Scientist: The target is a carrier domain-containing protein, possibly just one domain of it: MASETLVHSADPVDQHLVTVLQGKFEVAPEDIRPAATLEDLGLDSLAAVELYVTLQEQWQVPLDDSEANIGLTVQQVRDTVHRLRADSAGQGGTA

The starting nanobody, numbered sequentially along its chain, is: QWQLVESGGGLVQAGGSLRLSCTASGFTLGVYAVGWYRQTAGNEREWVALILSNGGTQYADSVKGRFTISRDNAKNTVYLQMNSLKPEDTAVYYCTALARPRGGPTEYYWGQGTPVTVSS

The predicted pose of the binder on its target:
């Protein structure tokens, strides 16, 4: 079962990630699953850095581009963005 | 003005070596990811090598073991050492950095390219 693609997610981070992967990197939406690596999706190494930079700009989070590599999974990417958004919003606030 | 300038290309026989340089002016190159791409006529640009801001390096399978990317921050320059060159390495080589001017979007900055011809 190819369950749990991000395509139908209501989460804004997931929606943006799908848009970028489809638009910039021409990834088929059915392939965008949590366990898929960036390499599985056809990204080369600088494309992985470009993805991270694109996410940095959209979400204004301090993603570390030295951590961008094609072995990362979609799950790892989405979790990192969520964690950094929570860290940025949580200066004196709720998690 | 933020500029990247490639140099070091030329004509070389198969089996030979060249060192390409990519020097930035107007900004500090060492804080950004810097890559080399190459392009042959009628084809899309092909990624060749990457050096990350922390110094980590990555290579396309087609050049592993033959090409080495490095950085000299004192000279604001990234190098591509190309050894054991093959006719298939013939291309225009472009240096690029993913850089963000203060207050602006991150974007690719590209040099004008340096042509490399590997003859048999």
């Amino acid at each position: 079962m190819a369950s749990e693609t991000l395509v139908h997610s209501a989460d804004p981070v997931d929606q943006h990630l799908v848009t970028v992967l489809q638009g910039k990197f021409e990834v088929a939406p059915e392939d965008i699953r949590p366990a898929a690596t960036l390499e599985d999706l056809g990204l080369d190494s600088l494309a992985a850095v470009e993805l991270y930079v694109t996410l940095q700009e959209q979400w204004q989070v301090p993603l570390d581009d030295s951590e961008a590599n094609i072995g990362l999974t979609v799950q790892q990417v989405r979790d990192t963005v969520h964690r950094l958004r929570a860290d940025s919003a949580g200066q004196g606030g709720t998690a | 003005q933020w500029q990247l300038v490639e140099s070091g290309g030329g004509l070389v026989q198969a089996g030979g070596s060249l060192r390409l340089s990519c020097t930035a002016s107007g900004f500090t190159l060492g804080v950004y990811a810097v890559g080399w791409y190459r392009q042959t006529a009628g084809n899309e640009r092909e990624w060749v090598a990457l050096i990350l801001s922390n110094g980590g390096t990555q290579y396309a399978d087609s050049v592993k073991g033959r090409f080495t990317i490095s950085r000299d921050n004192a000279k604001n320059t990234v190098y591509l050492q190309m050894n054991s060159l093959k006719p298939e390495d013939t291309a225009v080589y472009y240096c690029t950095a993913l850089a963000r001017p203060r207050g602006g979007p991150t974007e690719y900055y590209w040099g004008q390219g340096t042509p490399v011809t590997v003859s048999s």

Colleague: All the structures and outcomes here are computed predictions, with no experimental measurement behind them.

Scientist: The first candidate changes the binder's leucine 52 to isoleucine in CDR2 and threonine 106 to isoleucine in CDR3. What happens?

Colleague: The pair is computed to be about neutral, so the starting sequence remains the working design. Ile52 rests against the target's Ser66, as leucine does. Ile106 keeps the contact with target Val53 but, lacking a hydroxyl, gives up the hydrogen bond to Glu57. That bond seems dispensable in this setting.

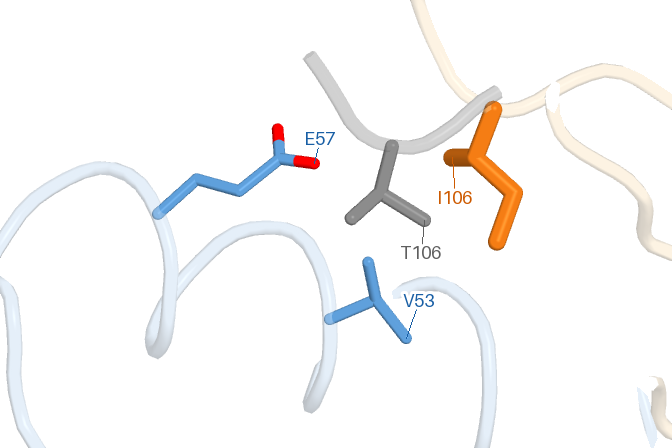
Threonine 106 to isoleucine beside target Val53 and Glu57, with the old side chain gray, the new one orange and target residues blue. Dashes in these pictures mark polar contacts in a single prediction; the discussion ignores those that don't recur across predictions.

Scientist: What about glycine 35 to glutamate in CDR1, with serine 53 to valine in CDR2?

Colleague: That is computed to be strongly unfavorable. Gly35 only grazes the target's Leu46, and Ser53 its Asp65, while the candidate has no reliable bound position. A charged side chain may fit poorly beside hydrophobic Leu46, though either replacement could be responsible.

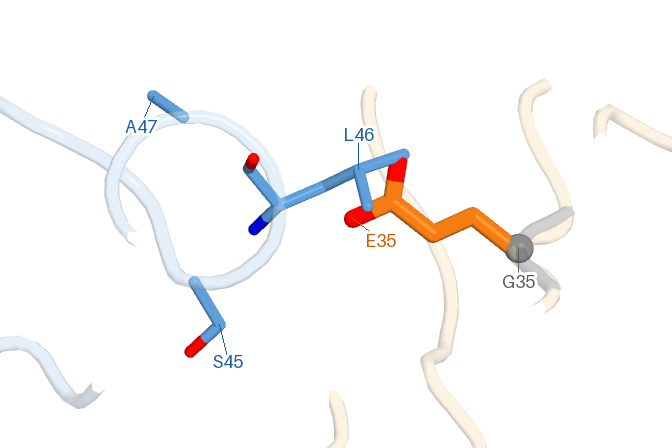
Glycine 35 to glutamate, laid onto the earlier pose, with target Ser45, Leu46 and Ala47.

Scientist: And leucine 52 to glutamate on its own?

Colleague: It is computed to be very unfavorable. Leu52 lies against the target's Ser66, and with glutamate the binder cannot be placed with confidence. Since isoleucine appears tolerated, I infer that the site suits an aliphatic group better than a negative charge, which the target's nearby Asp65 could repel.

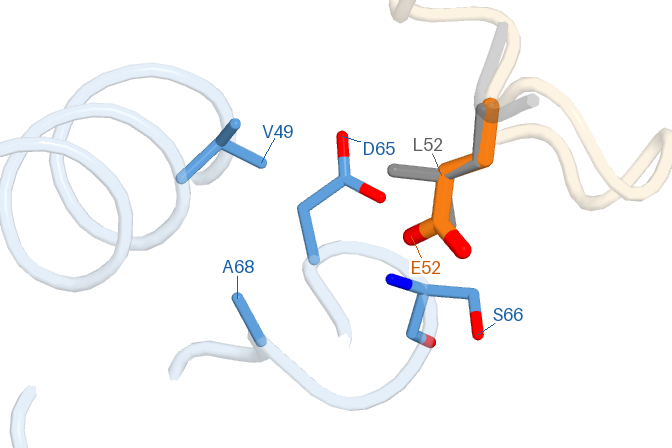
Leucine 52 to glutamate, laid onto the earlier pose, with target Val49, Asp65, Ser66 and Ala68.

Scientist: In CDR3, how do proline 105 to isoleucine and threonine 106 to arginine fare?

Colleague: Together they are computed to be unfavorable. Pro105 has no lasting contact, whereas Thr106 touches the target's Val53 and hydrogen-bonds to its Glu57. The new arrangement is uncertain. Removing proline may loosen the loop, or arginine may be too long to sit as threonine does.

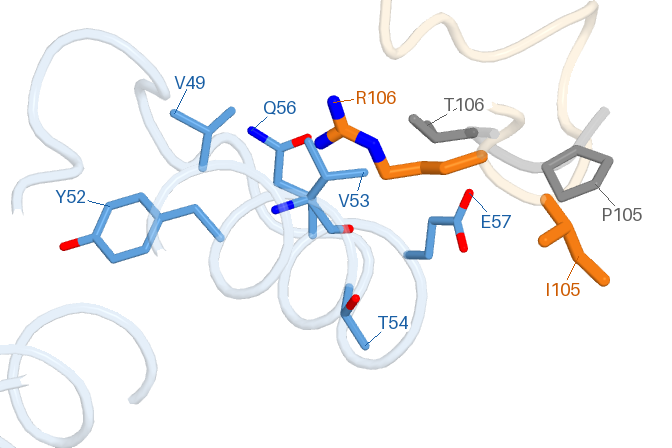
Proline 105 to isoleucine and threonine 106 to arginine, laid onto the earlier pose, with target Val49, Tyr52, Val53, Thr54, Gln56 and Glu57.

Scientist: Next is alanine 33 to lysine in CDR1, with tyrosine 108 to histidine in CDR3.

Colleague: The computed effect is large and unfavorable. Ala33 brushes the target's Val49, and Tyr108 lies across its Leu46 and Glu50, hydrogen-bonding to the latter. No dependable complex emerges afterward. Lysine brings length and charge to a nonpolar spot, and histidine has less reach than tyrosine, so both are plausible causes.

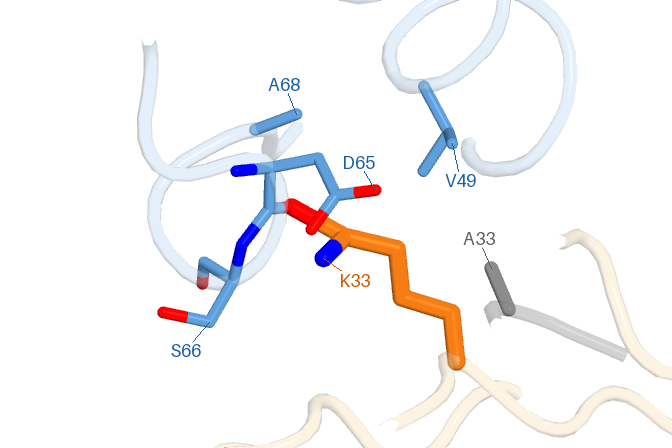
Alanine 33 to lysine near target Val49, Asp65, Ser66 and Ala68.

Scientist: What of serine 53 to proline in CDR2 and glycine 104 to arginine in CDR3?

Colleague: This candidate is computed to be favorable and becomes the working design. The contacts don't explain why: Ser53's faint touch on target Asp65 disappears, and neither new residue steadily meets the target. Proline might stiffen its loop, and arginine might complement the target's overall negative charge, but both ideas are conjecture.

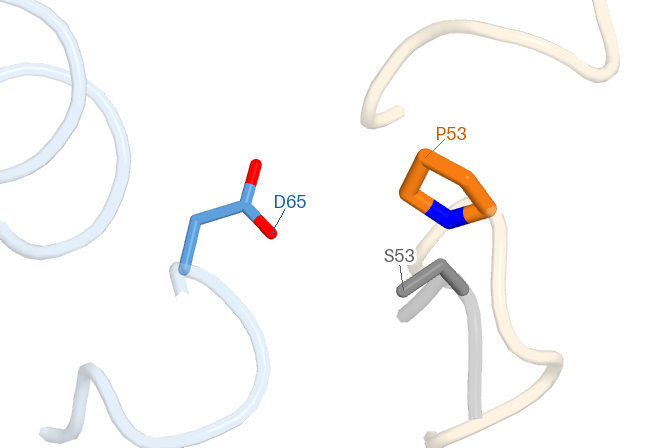
Serine 53 to proline near target Asp65.

Scientist: From there, what do asparagine 54 to serine and glutamine 58 to threonine do in CDR2?

Colleague: They are computed to be highly unfavorable. In the working design, Asn54 hydrogen-bonds to the target's Ser66, and Gln58 to its Ser45 and the backbone of its Ala68. The candidate's placement is unresolved. Both new side chains are polar, but they may be too short to span those gaps.

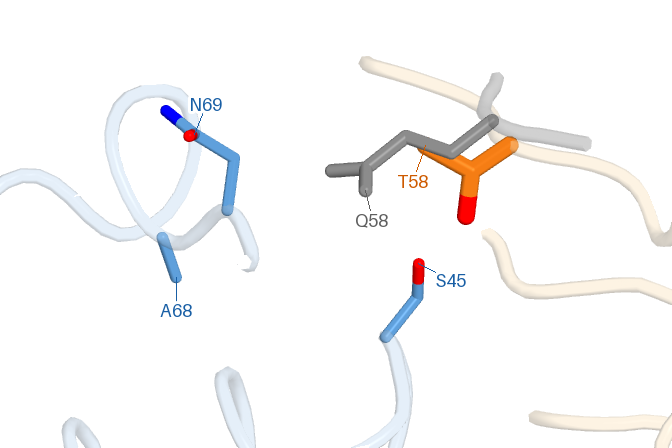
Glutamine 58 to threonine with target Ser45, Ala68 and Asn69.

Scientist: How about alanine 33 to proline alone?

Colleague: That replacement is computed to be favorable, and it joins the working design. Alanine only skims the target's Leu46 and Val49, while proline settles against Val49. Its compact, uncharged ring probably fills a little more space against this hydrophobic part of the helix.

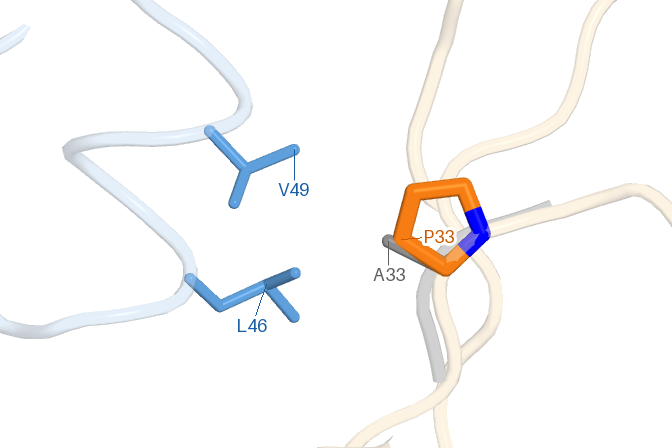
Alanine 33 to proline beside target Leu46 and Val49.

Scientist: And tyrosine 108 to aspartate?

Colleague: Aspartate is computed to be strongly unfavorable. Tyrosine covers the target's Leu46 and hydrogen-bonds to its Glu50, and this candidate yields no trustworthy binding arrangement. The likely trouble is that aspartate offers little surface to the leucine while putting a negative charge near the glutamate.

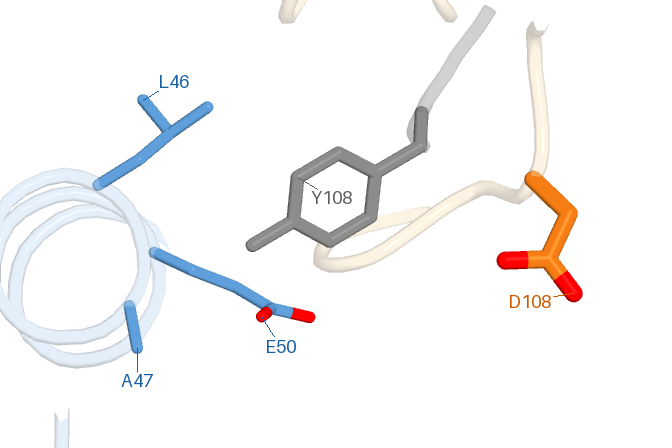
Tyrosine 108 to aspartate, laid onto the earlier pose, with target Leu46, Ala47 and Glu50.

Scientist: What comes of leucine 52 to tyrosine with threonine 106 to tryptophan?

Colleague: The combination is computed to be unfavorable by a wide margin. Leu52 now nestles against the target's Val49 and Ser66, and Thr106 meets its Val53 and Glu57. With both aromatic rings, the binder's position becomes uncertain. Both sites accept isoleucine, so excess bulk at one or both is a reasonable guess.

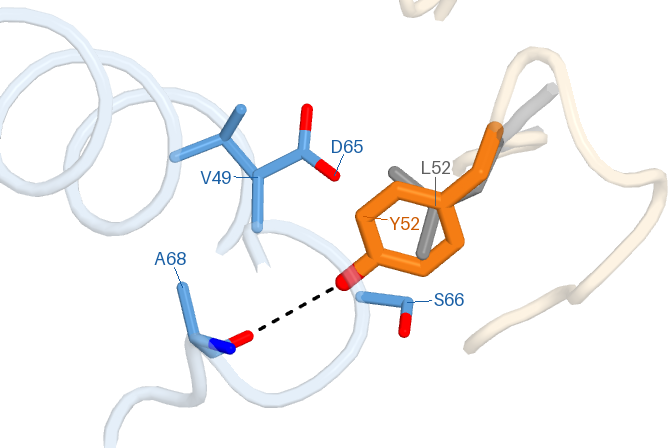
Leucine 52 to tyrosine among target Val49, Asp65, Ser66 and Ala68.

Scientist: Then glycine 35 to alanine with tyrosine 108 to phenylalanine?

Colleague: This one is computed to be unfavorable. Ala35 makes fuller contact with the target's Leu46, but the binder's Leu50 loses its own contact there. Phe108 still lies against target Leu46 and Glu50, without a hydroxyl to bond to Glu50. Either the missing bond or the rearranged packing could account for the decline.

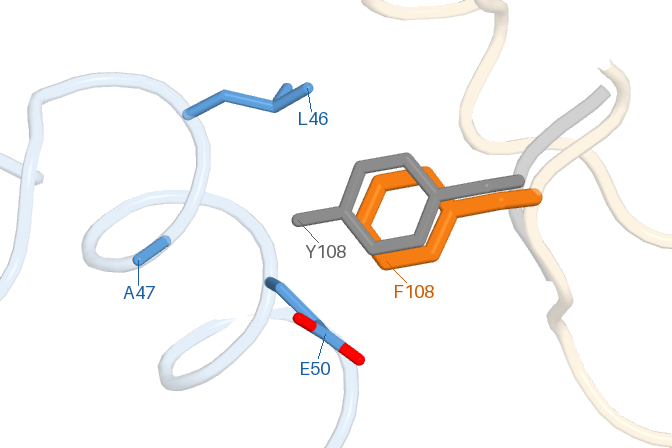
Tyrosine 108 to phenylalanine with target Leu46, Ala47 and Glu50.

Scientist: What about asparagine 54 to glutamine and tyrosine 108 to arginine?

Colleague: They are computed to be strongly favorable, and both enter the working design. Arg108 preserves the contacts with target Leu46 and Glu50 and forms a salt bridge to Glu50 in place of tyrosine's hydrogen bond. Its long stem supplies packing surface, and its tip supplies the opposite charge. Position 54 goes from grazing target Ser66 to having no stable contact, so arginine is the likelier contributor, although the pair doesn't isolate it.

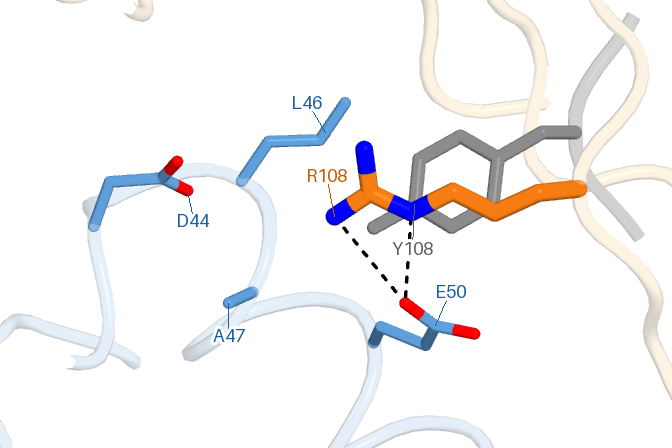
Tyrosine 108 to arginine with target Asp44, Leu46, Ala47 and Glu50.

Scientist: How does glycine 56 to serine in CDR2 fare with arginine 108 to tyrosine?

Colleague: The result is computed to be very unfavorable. Ser56 gains only a glancing contact with the target's Ser66, and the salt bridge to its Glu50 reverts to a hydrogen bond. The binder's Leu98 also leaves target Leu46, and its Thr106 loses a backbone hydrogen bond to target Glu57. This supports a role for Arg108, though Ser56 may carry its own cost.

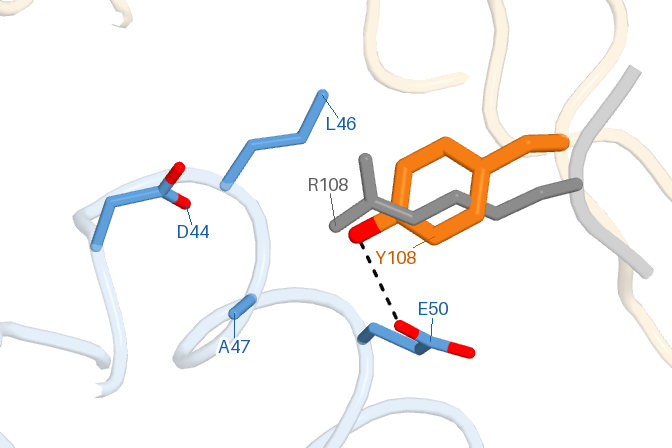
Arginine 108 to tyrosine with target Asp44, Leu46, Ala47 and Glu50.

Scientist: And proline 33 to alanine with glutamine 54 to serine?

Colleague: The computed outcome is essentially unchanged, so the working design keeps Pro33 and Gln54. Ala33 returns to lightly touching the target's Leu46 and Val49, and neither residue at 54 holds a contact. Proline's earlier advantage may matter less once Arg108 is present. Serine's apparent tolerance here also points toward Gln58 as the more important loss when 54 and 58 change together.

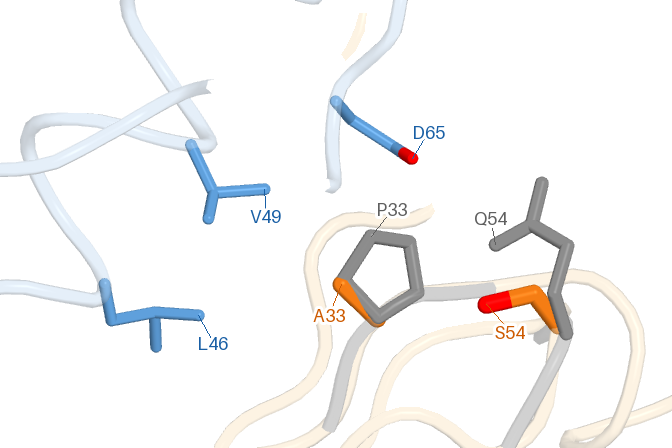
Proline 33 to alanine and glutamine 54 to serine with target Leu46, Val49 and Asp65.

Scientist: In CDR3, what follows from arginine 100 to leucine and threonine 106 to arginine?

Colleague: That candidate is computed to be sharply unfavorable. In the working design, Arg100 lies against the target's Glu57 and forms a salt bridge with it, whereas leucine makes no steady contact. Arg106 bridges to Glu57 instead and still touches target Val53, but Thr106's backbone hydrogen bonds to target Lys24 and Glu57 are gone. The binder's Gln58 gains a bond to the backbone of target Ala68. Apparently a salt bridge from another position cannot stand in for the original network.

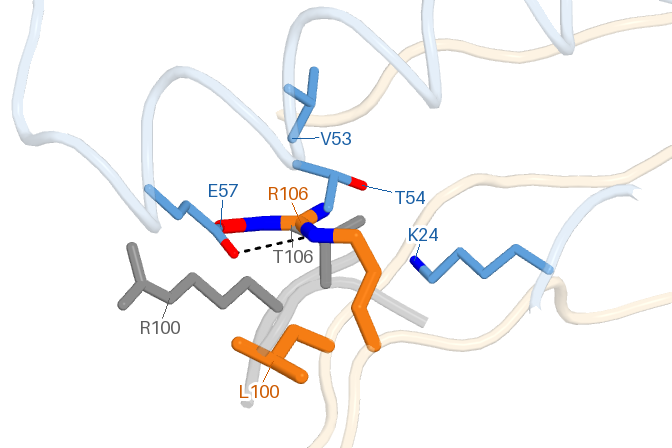
Arginine 100 to leucine and threonine 106 to arginine with target Lys24, Val53, Thr54 and Glu57.

Scientist: What does arginine 100 to aspartate do alone?

Colleague: It is computed to be strongly unfavorable. The salt bridge to target Glu57 disappears, and the binder's Thr106 loses both its side-chain and backbone hydrogen bonds to that residue. Gln58 again picks up the backbone of target Ala68, without rescuing the candidate. Arg100 probably helps hold CDR3 against Glu57, which aspartate would tend to repel.

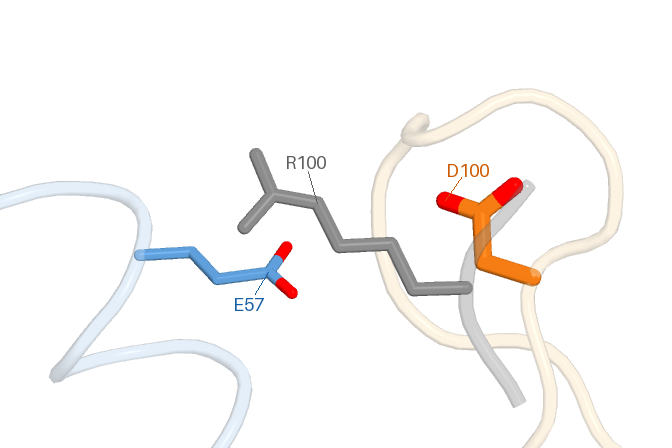
Arginine 100 to aspartate near target Glu57.

Scientist: Which design comes out best overall?

Colleague: The best is the working design with this sequence: QWQLVESGGGLVQAGGSLRLSCTASGFTLGVYPVGWYRQTAGNEREWVALILPQGGTQYADSVKGRFTISRDNAKNTVYLQMNSLKPEDTAVYYCTALARPRGRPTERYWGQGTPVTVSS

It carries alanine 33 to proline, serine 53 to proline, asparagine 54 to glutamine, glycine 104 to arginine and tyrosine 108 to arginine. It is computed to be far more favorable than the start, with a confidently predicted interface.

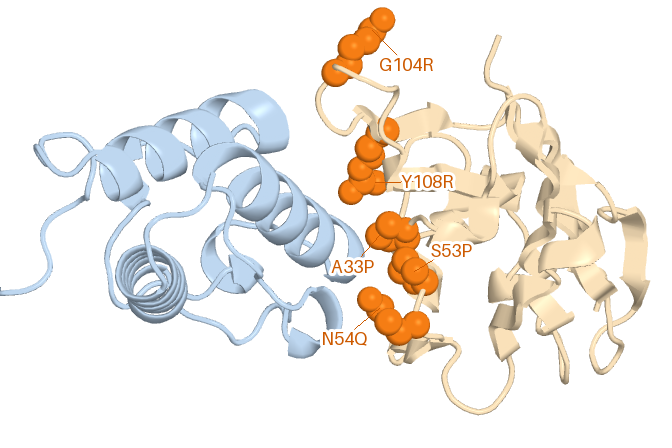
The final complex, with the target pale blue, the binder pale orange and side chains that differ from the start as orange spheres.

Scientist: So what does this target want from a binder?

Colleague: The predictions favor nonpolar cover for the target's helical Leu46 and Val49, together with well-placed positive charges for its Glu50 and Glu57. On the binder, Arg108 pairs with Glu50 and Arg100 with Glu57. Leu50, Leu52 and Leu98 supply aliphatic packing, helped by compact Pro33, where alanine also seems adequate in the final setting. The framework's Tyr37 and Trp47 cover the target's Asp44 to Leu46, although no candidate varies them, or Leu50 and Leu98.

Around that core, the predictions favor keeping the reach of binder Gln58 toward target Ser45, and a modest, branched residue at 106 against target Val53. They disfavor acidic residues at binder positions 52, 100 and 108, each shown by a single replacement. Paired replacements suggest, less firmly, keeping Gly35 and avoiding lysine at 33, a large aromatic ring at 52 or 106, and arginine at 106.